Side-chain swaps in a minibinder against a flavodoxin domain

The target was a flavodoxin domain-containing protein from Erysipelotrichales.

Target sequence: MKIIVVYKSKTGFSEQYAKWIQTALNCDIIPLNQLKTLEGYDLVIYGAGLMAGKMNGLKDFKPYIQGQKTIIYATGAISKDATEIVDKIKNDNLSQFGKDVPFYYFEAGLDYDKLGFFSKKMLKMMYNSLKKKTDKTAEEIGMMEAIAHSHNYAKESDILPLIETVKQS

Starting binder: SEEEKKEILRKAKEAFDSILEKVKERIEKGEYDSETFAMMVLLLAPVFKISDLSEDKQEVEYYTYLFLDLVIN

This is the structural model for those sequences.
């Protein structure tokens, strides 16, 4: 069975998971912007970051599928334990495929060194607004802490359920 | 009153959803400019209103997530 991982990553987290998957499966790997065809592959794994609940690059990726088995993973800022939100992300994004496709959610992080100028400026404004706010809710405190400094919740072991799904294909 | 809180909450969710949709459209076109940044700033007030007024913990987590994910990515 010939396998490829295709990824679209802005801050490196989706790429890190793609590299872990590639190593575990000993398969091909390519960024979406270099993909020309999926001809010759039996299974494709597509991974991307989320932007406000929407997976990056799905619209550009979907036309490449010509009958290959497809597995999808997303990386994002929310805890994987927020299962109702993860389910909503799955349903909102996978409706574009019109079929039942295995979906996995992996936790990412925040790396200030990889952010662009506007993202850094927005996070600074957001942090300052939260800092000034009195009577913060638990969600607002959590948001303030999540943007206070760089962090990385990516875990190599989180890919294991995806790997098992591939082995059982 | 509870009726006033419900109306304020409804309006805050409508404002958030409308502004968010416009921001997402601009980002998909690659328009990471000062206009897009200004629209993102406009999301702060409605997300704080939703966080303050909603009694649905999962609703608050959802809107908080959408906003955080937009800004970080």
């Amino acid at each position: 069975m010939k396998i490829i991982v295709v990824y679209k990553s802005k801050t490196g987290f989706s790429e890190q998971y793609a590299k872990w998957i590639q190593t575990a499966l000993n398969c091909d790997i390519i960024p979406l912007n270099q993909l020309k065809t999926l001809e010759g592959y039996d299974l494709v794994i597509y991974g991307a970051g989320l932007m406000a609940g929407k997976m990056n690059g799905l619209k550009d990726f979907k036309p490449y599928i010509q009958g290959q088995k497809t597995i999808i993973y997303a990386t994002g800022a929310i805890s994987k334990d927020a299962t109702e939100i993860v389910d909503k992300i799955k349903n909102d994004n996978l409706s574009q495929f019109g079929k039942d496709v295995p979906f996995y959610y992996f936790e990412a992080g925040l790396d200030y060194d990889k952010l662009g100028f506007f993202s850094k400026k927005m996070l600074k404004m957001m942090y300052n607004s939260l800092k000034k706010k009195t009577d913060k809710t638990a969600e607002e405190i959590g948001m303030m802490e999540a943007i206070a400094h760089s962090h990385n919740y990516a875990k190599e072991s989180d890919i294991l359920p995806l790997i098992e799904t591939v082995k059982q294909s | 009153s509870e009726e006033e809180k419900k109306e304020i909450l409804r309006k805050a969710k409508e404002a958030f959803d409308s502004i968010l949709e416009k921001v997402k459209e601009r980002i998909e076109k690659g328009e990471y400019d000062s206009e897009t940044f200004a629209m993102m700033v406009l999301l702060l007030a409605p997300v704080f209103k939703i966080s303050d007024l909603s009694e649905d913990k999962q609703e608050v987590e959802y809107y908080t997530y959408l906003f955080l994910d937009l800004v970080i990515n």

Nothing was measured at the bench: every structure and every effect on binding described here is a computed prediction.

The first mutant changed the binder's glutamate 61 to arginine, in helix 3. Predicted affinity rose, and this became the running best. The starting design could not be placed reliably on the target, whereas the mutant settled with Arg61 grazing the target's Ala82, Ile85 and Glu139. Replacing a negative charge with a positive one near Glu139 may have helped, although such light contacts are thin evidence.

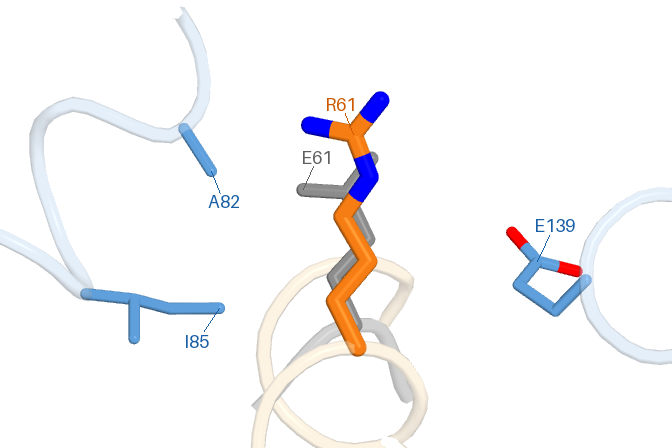
Glutamate 61 to arginine near the target's Ala82, Ile85 and Glu139, with the old side chain gray, the new one orange and target residues blue. Only one of the repeated predictions is pictured each time, with dashes for its possible hydrogen bonds; the description keeps to bonds found in a majority of the models.

Swapping aspartate 17 to asparagine, in helix 1, was predicted to be harmless but no real help, so the running best stayed. Neither side chain made lasting contact with the target, which probably explains why the charge mattered so little.

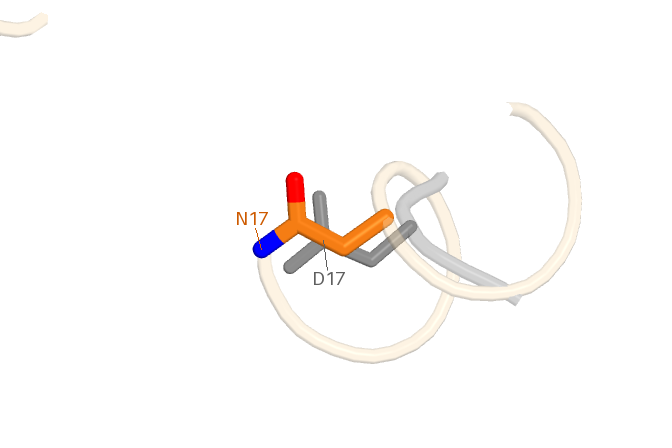
Aspartate 17 to asparagine, with no target residue near enough to draw.

The next mutant combined leucine 20 to arginine, glutamate 28 to aspartate, serine 34 to threonine and phenylalanine 37 to tyrosine. It was a poorer predicted binder and was dropped. Its position on the target became uncertain. In helix 1 of the running best, Leu20 rested on the target's Ala52 and Glu28 formed a salt bridge with Lys54. In helix 2, Ser34 brushed the target's Phe118, while Phe37 lay against Phe118, Lys121, Met122 and Met125. Added polarity at the greasy contacts or a shorter reach to Lys54 could have hurt, but no swap could be singled out.

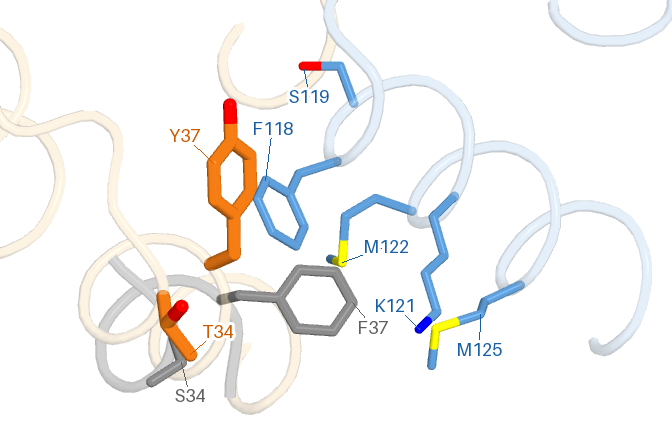
Phenylalanine 37 to tyrosine and serine 34 to threonine, with the target's Phe118, Lys121, Met122 and Met125.

Changing isoleucine 72 to glutamine, near the end of helix 3, was predicted to destabilize the complex and was not kept. Ile72 had sat against the target's Leu110, and with glutamine the binder no longer docked convincingly. A polar amide is probably a poor partner for that hydrocarbon surface.

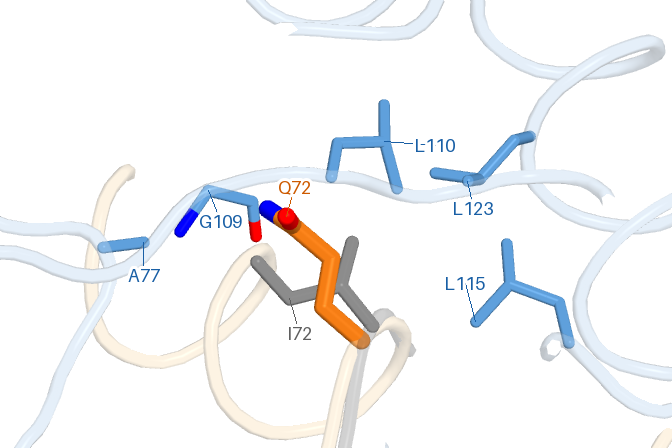
Isoleucine 72 to glutamine beside the target's Leu110, Leu115 and Leu123.

Tyrosine 32 to lysine, glutamine 58 to isoleucine and aspartate 69 to serine came together. The predicted effect was positive, and all three entered the running best. Loop position 32 skimmed the target's Phe118 both before and after. In helix 3, Gln58 had only grazed the target's Glu84 and Ile85, whereas Ile58 sat firmly against Glu84. Ser69 gave up the aspartate's close fit against the target's Leu50 and Ala52 but kept the hydrogen bond to the Ala52 backbone. The binder's Arg61 also settled onto Ile85. Keeping a hydrogen bond without burying a charge may have been useful, though the credit belongs to the group.

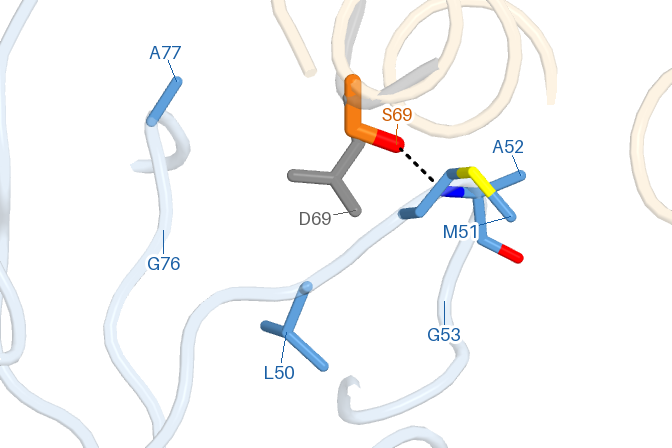
Aspartate 69 to serine beside the target's Leu50, Met51 and Ala52.

With isoleucine 72 changed to serine, predicted affinity fell, and the isoleucine stayed. It had nestled against the target's Leu110 and Leu123, while serine made only glancing contact with these, Thr11 and Leu115. The binder's Leu44 also lost its hold on the target's Met122. Together with the glutamine result, this suggested that the leucine-lined site needs a substantial nonpolar side chain.

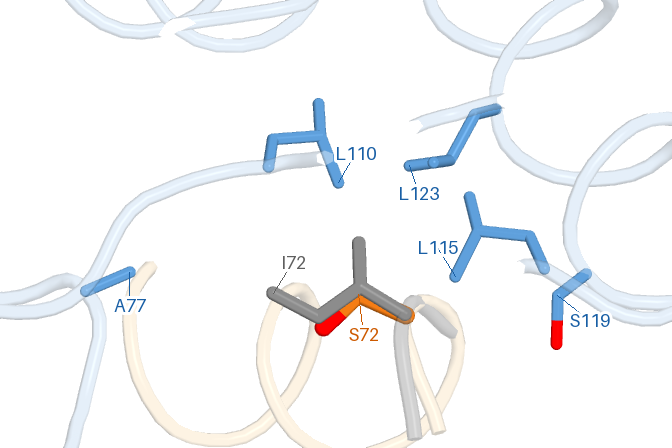
Isoleucine 72 to serine among the target's Leu110, Leu115 and Leu123.

At the binder's C-terminus, asparagine 73 to leucine was predicted to be harmful and was discarded. Both residues leaned on the target's Met51. The leucine mutant gained a backbone hydrogen bond to the target's Ser119 but lost the asparagine's bond to Asn56. A polar side chain seemed to serve this spot better than extra hydrocarbon.

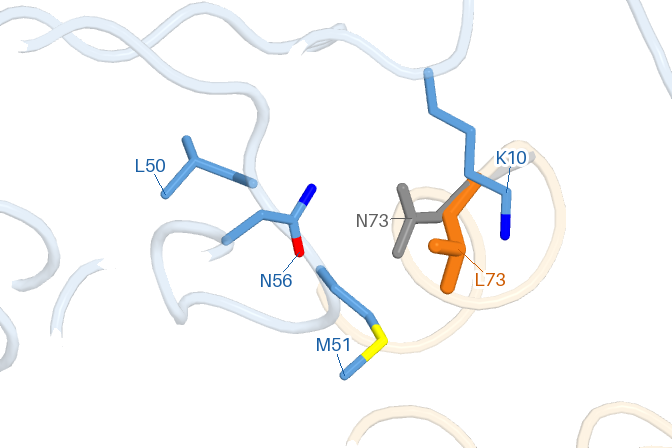
Asparagine 73 to leucine near the target's Lys10, Met51 and Asn56.

Lysine 57 to arginine, in helix 3, gave a better predicted binder and a new running best. The lysine had only just reached the target's Glu139, whereas the arginine formed a salt bridge with it. The charge was the same, so the longer reach and broad guanidinium group probably made the difference. Elsewhere, the binder's Ser34 closed onto the target's Phe118, while Arg61 and Tyr62 eased away from Ile85.

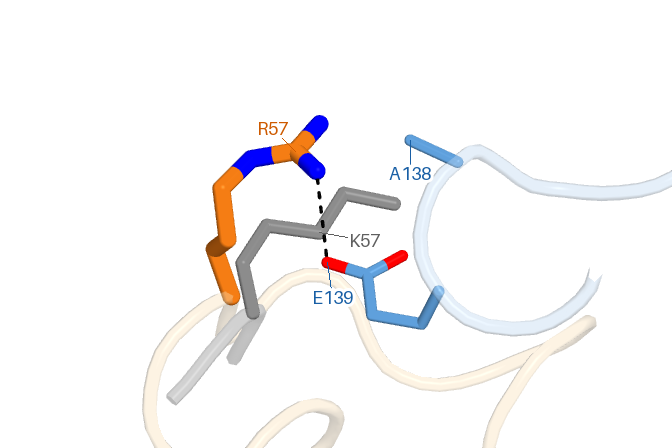
Lysine 57 to arginine beside the target's Ala138 and Glu139.

Another mutant carried glutamate 2 to lysine, tyrosine 65 to aspartate, phenylalanine 67 to leucine and leucine 68 to isoleucine. The set was predicted to stabilize the complex and was carried forward. Position 2 had no lasting target contact in either form. In helix 3, Tyr65 had covered the target's Ile78, Ile85 and Ile89, while Asp65 met only Ile78. Leu67 kept the phenylalanine's contact with the target's Met126 but not Met122, and position 68 moved from Ala77 to Met143 and Ile147.

Around them, the binder's Arg57 drew closer to the target's Glu139, Arg61 shifted from Glu139 to Ile85, and Val71 met Ser119. Shedding two aromatic rings may have let the helix seat better, but the contacts did not reveal which swap mattered.

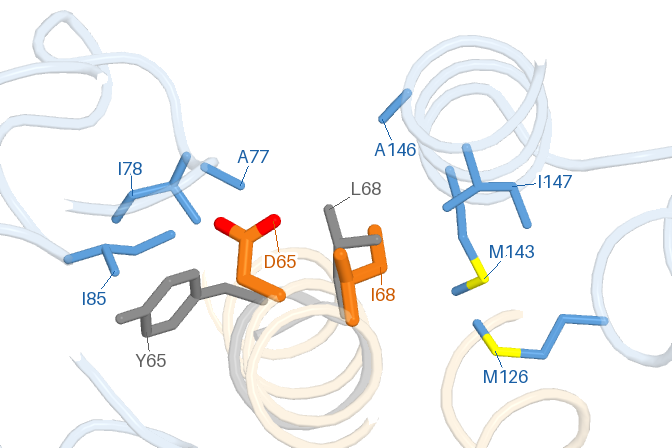
Tyrosine 65 to aspartate and leucine 68 to isoleucine, with the target's Ala77, Ile78, Ile85, Met143 and Ile147.

When threonine 64, in helix 3, was changed to arginine, predicted affinity fell sharply and the swap was rejected. Both side chains lay against the target's Met143, but the surroundings shifted. The binder's Phe48, Ile68 and Val71 came away from the target's Lys133, Met143 and Met126, respectively. New contacts from the binder's Ile58 and Tyr62 to Ile85, and from Ile72 to Leu115, evidently did not compensate. The long, charged side chain was probably too bulky for this site.

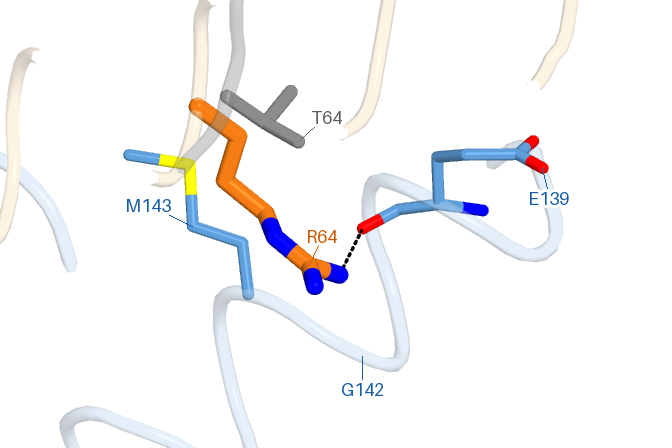
Threonine 64 to arginine beside the target's Glu139, Gly142 and Met143.

Serine 34 to glycine, early in helix 2, left predicted affinity about level, and the running best kept its serine. Contact with the target's Phe118 weakened, and the binder's Val71 slipped off Ser119. Neither contact appeared to contribute much.

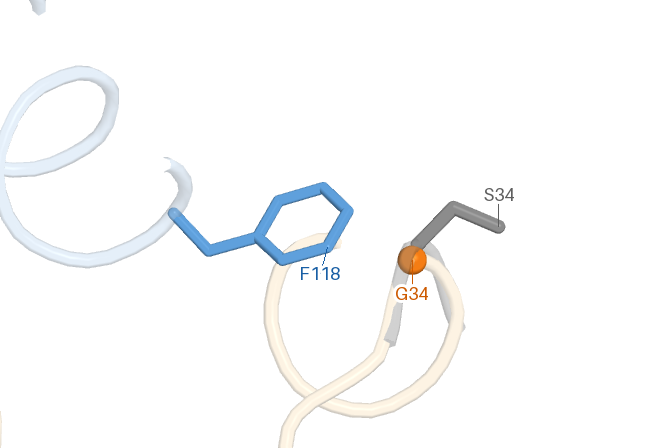
Serine 34 to glycine next to the target's Phe118.

The predicted effect of serine 69 to tryptophan was negative, so the serine remained. It had hydrogen-bonded to the backbone of the target's Leu50 and Ala52. Tryptophan instead spread across Ala52, Gly53, Ile78, Ile85 and Ile89. The binder's Lys24 also lost its hydrogen bond to the Ala52 backbone, while Lys32 moved away from the like-charged Lys10 of the target. Broader nonpolar contact apparently could not replace the bonds to this loop.

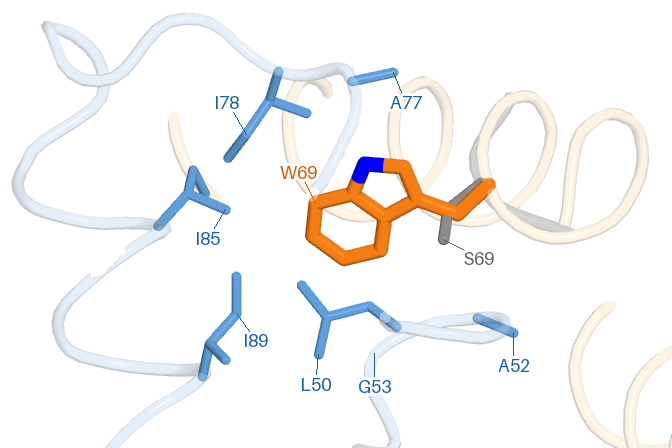
Serine 69 to tryptophan among the target's Leu50, Ala52, Gly53, Ile78, Ile85 and Ile89.

Lysine 32 to valine, serine 34 to tyrosine, arginine 61 to valine and tyrosine 62 to glutamate together made a far poorer predicted binder, which was set aside. No dependable binding arrangement emerged. Previously, Lys32 had been close to the target's Lys10, and Ser34, Arg61 and Tyr62 had rested on its Phe118, Ile85 and Lys88, respectively. Any relief of repulsion from Lys10 was not enough. Losing the previously helpful Arg61 was one plausible cause, and crowding at position 34 another.

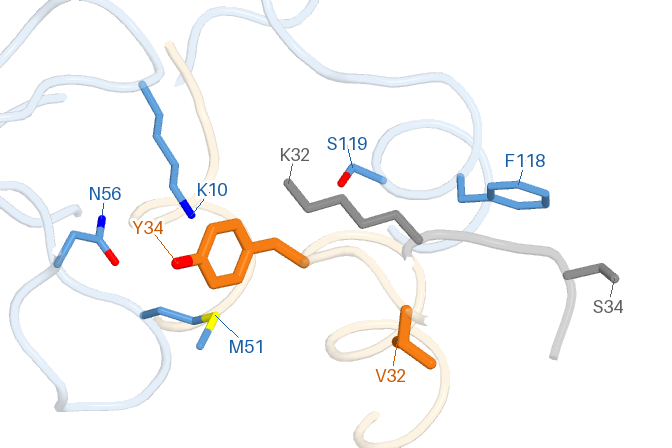
Serine 34 to tyrosine and lysine 32 to valine, laid onto the earlier design's pose, with the target's Lys10, Phe118 and Ser119.

A further mutant joined methionine 40 to isoleucine and alanine 45 to serine, both in helix 2, with threonine 64 to arginine. It was predicted to destabilize the complex severely and was not adopted. Position 40 still met the target's Met122, position 64 still met Met143, and position 45 stayed out of steady contact. The binder's Val41 gained contact with Met122, and Ile58 and Tyr62 with Ile85, but Lys24, Ser34 and Phe37 separated from the target's Met51, Phe118 and Lys121, respectively. Since Arg64 alone had caused a large predicted loss, it was the likeliest cause.

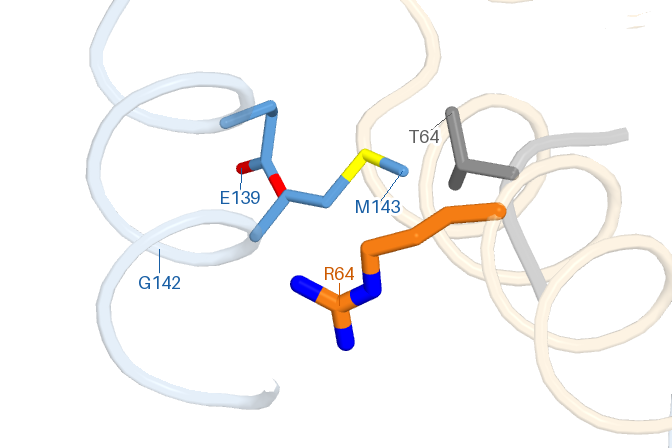
Threonine 64 to arginine in the combined mutant, with the target's Glu139, Gly142 and Met143.

Leucine 66 to glutamate, in helix 3, was predicted to be very harmful, and the leucine was retained. It had pressed against the target's Ala52. Glutamate only skirted Ala52 and Lys88, forming no salt bridge, and the binder's Lys24 lost its bond to the Ala52 backbone. A carboxylate, which is costly to strip of water, seemed ill suited to covering this alanine.

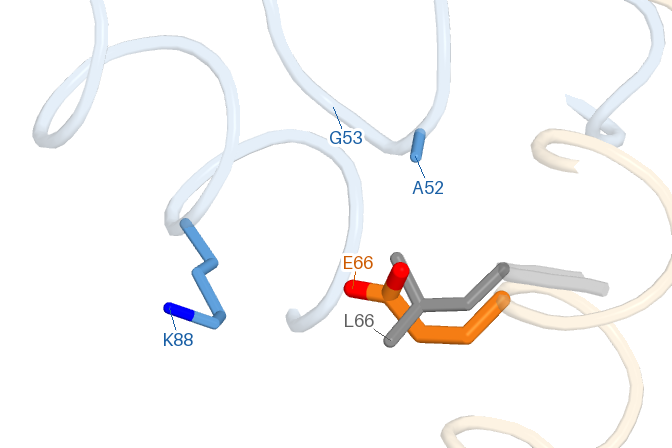
Leucine 66 to glutamate near the target's Ala52, Gly53 and Lys88.

Valine 41 to threonine, serine 51 to asparagine, threonine 64 to histidine and leucine 70 to arginine were tried as a set. Predicted affinity dropped steeply, leaving the running best unchanged. The mutant could not be positioned with any certainty. In helix 2, Val41 had lain against the target's Met125, and Ser51 had hydrogen-bonded to Thr137 and Glu140. In helix 3, Thr64 had met the target's Met143, and Leu70 had covered Met51 and Ala52. Greater polarity or bulk at any of these sites could have been responsible.

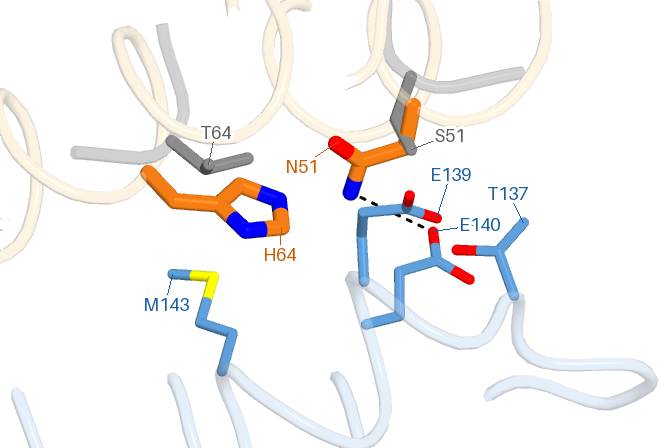
Serine 51 to asparagine and threonine 64 to histidine, with the target's Thr137, Glu139, Glu140 and Met143.

Aspartate 33 to phenylalanine, phenylalanine 37 to tyrosine and valine 71 to isoleucine had a strongly negative predicted effect, and none was kept. In the binder's loop, Phe33 lay on the target's Phe118 and Ser119, where aspartate had merely brushed Phe118. Tyr37 kept the contacts with Lys121, Met122 and Met125 but lost Phe118. Ile71 still met the target's Met122, Leu123 and Met126 but lost Ser119, including a backbone hydrogen bond. The binder's Lys24, Lys32 and Leu44 also drew away from the target's Met51, Lys10 and Met122, respectively. The added bulk may have disturbed a snug fit, though the swaps were not tested separately.

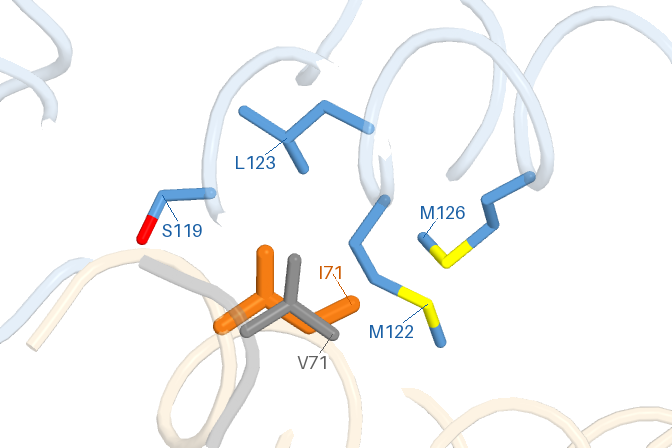
Valine 71 to isoleucine among the target's Ser119, Met122, Leu123 and Met126.

The best design overall was the mutant that introduced Lys2, Asp65, Leu67 and Ile68, on top of the earlier Lys32, Arg57, Ile58, Arg61 and Ser69. It was a far better predicted binder than the start, with a confidently modelled interface.

Final binder: SKEEKKEILRKAKEAFDSILEKVKERIEKGEKDSETFAMMVLLLAPVFKISDLSEDRIEVRYYTDLLISLVIN

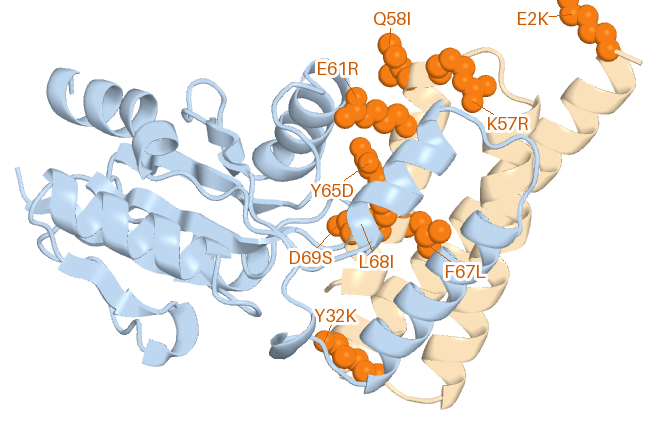
The whole final complex, with the target pale blue, the binder pale orange and the side chains that differ from the start as orange spheres.

Against this target, the predictions favored nonpolar side chains over its methionine-rich surface. The binder's Phe37, Met40, Val41, Leu44, Leu67 and Val71 covered the target helix running from Phe118 to Met126, and Ile68 met Met143 and Ile147. The binder's Leu20, Leu66 and Leu70 lay over the target's Met51–Ala52 loop, and Ile72 against Leu110. Single swaps supported this preference most directly at positions 66 and 72.

The favored polar residues had specific partners: arginine at 57 for the target's Glu139, a small hydrogen-bonding serine at 69 for the backbone of Leu50 and Ala52, and asparagine at 73, which bonded to Lys10 in the final model. Arginine was also preferred to glutamate at 61, and compact threonine to arginine at 64. The binder's Glu28, Ser51 and Asp52 added modelled links to the target's Lys54, Thr137 and Lys133, respectively, though none was tested alone. The predictions argued against polar side chains at 66 and 72, bulky ones at 64 and 69, and leucine at 73, even where the swap created new contacts.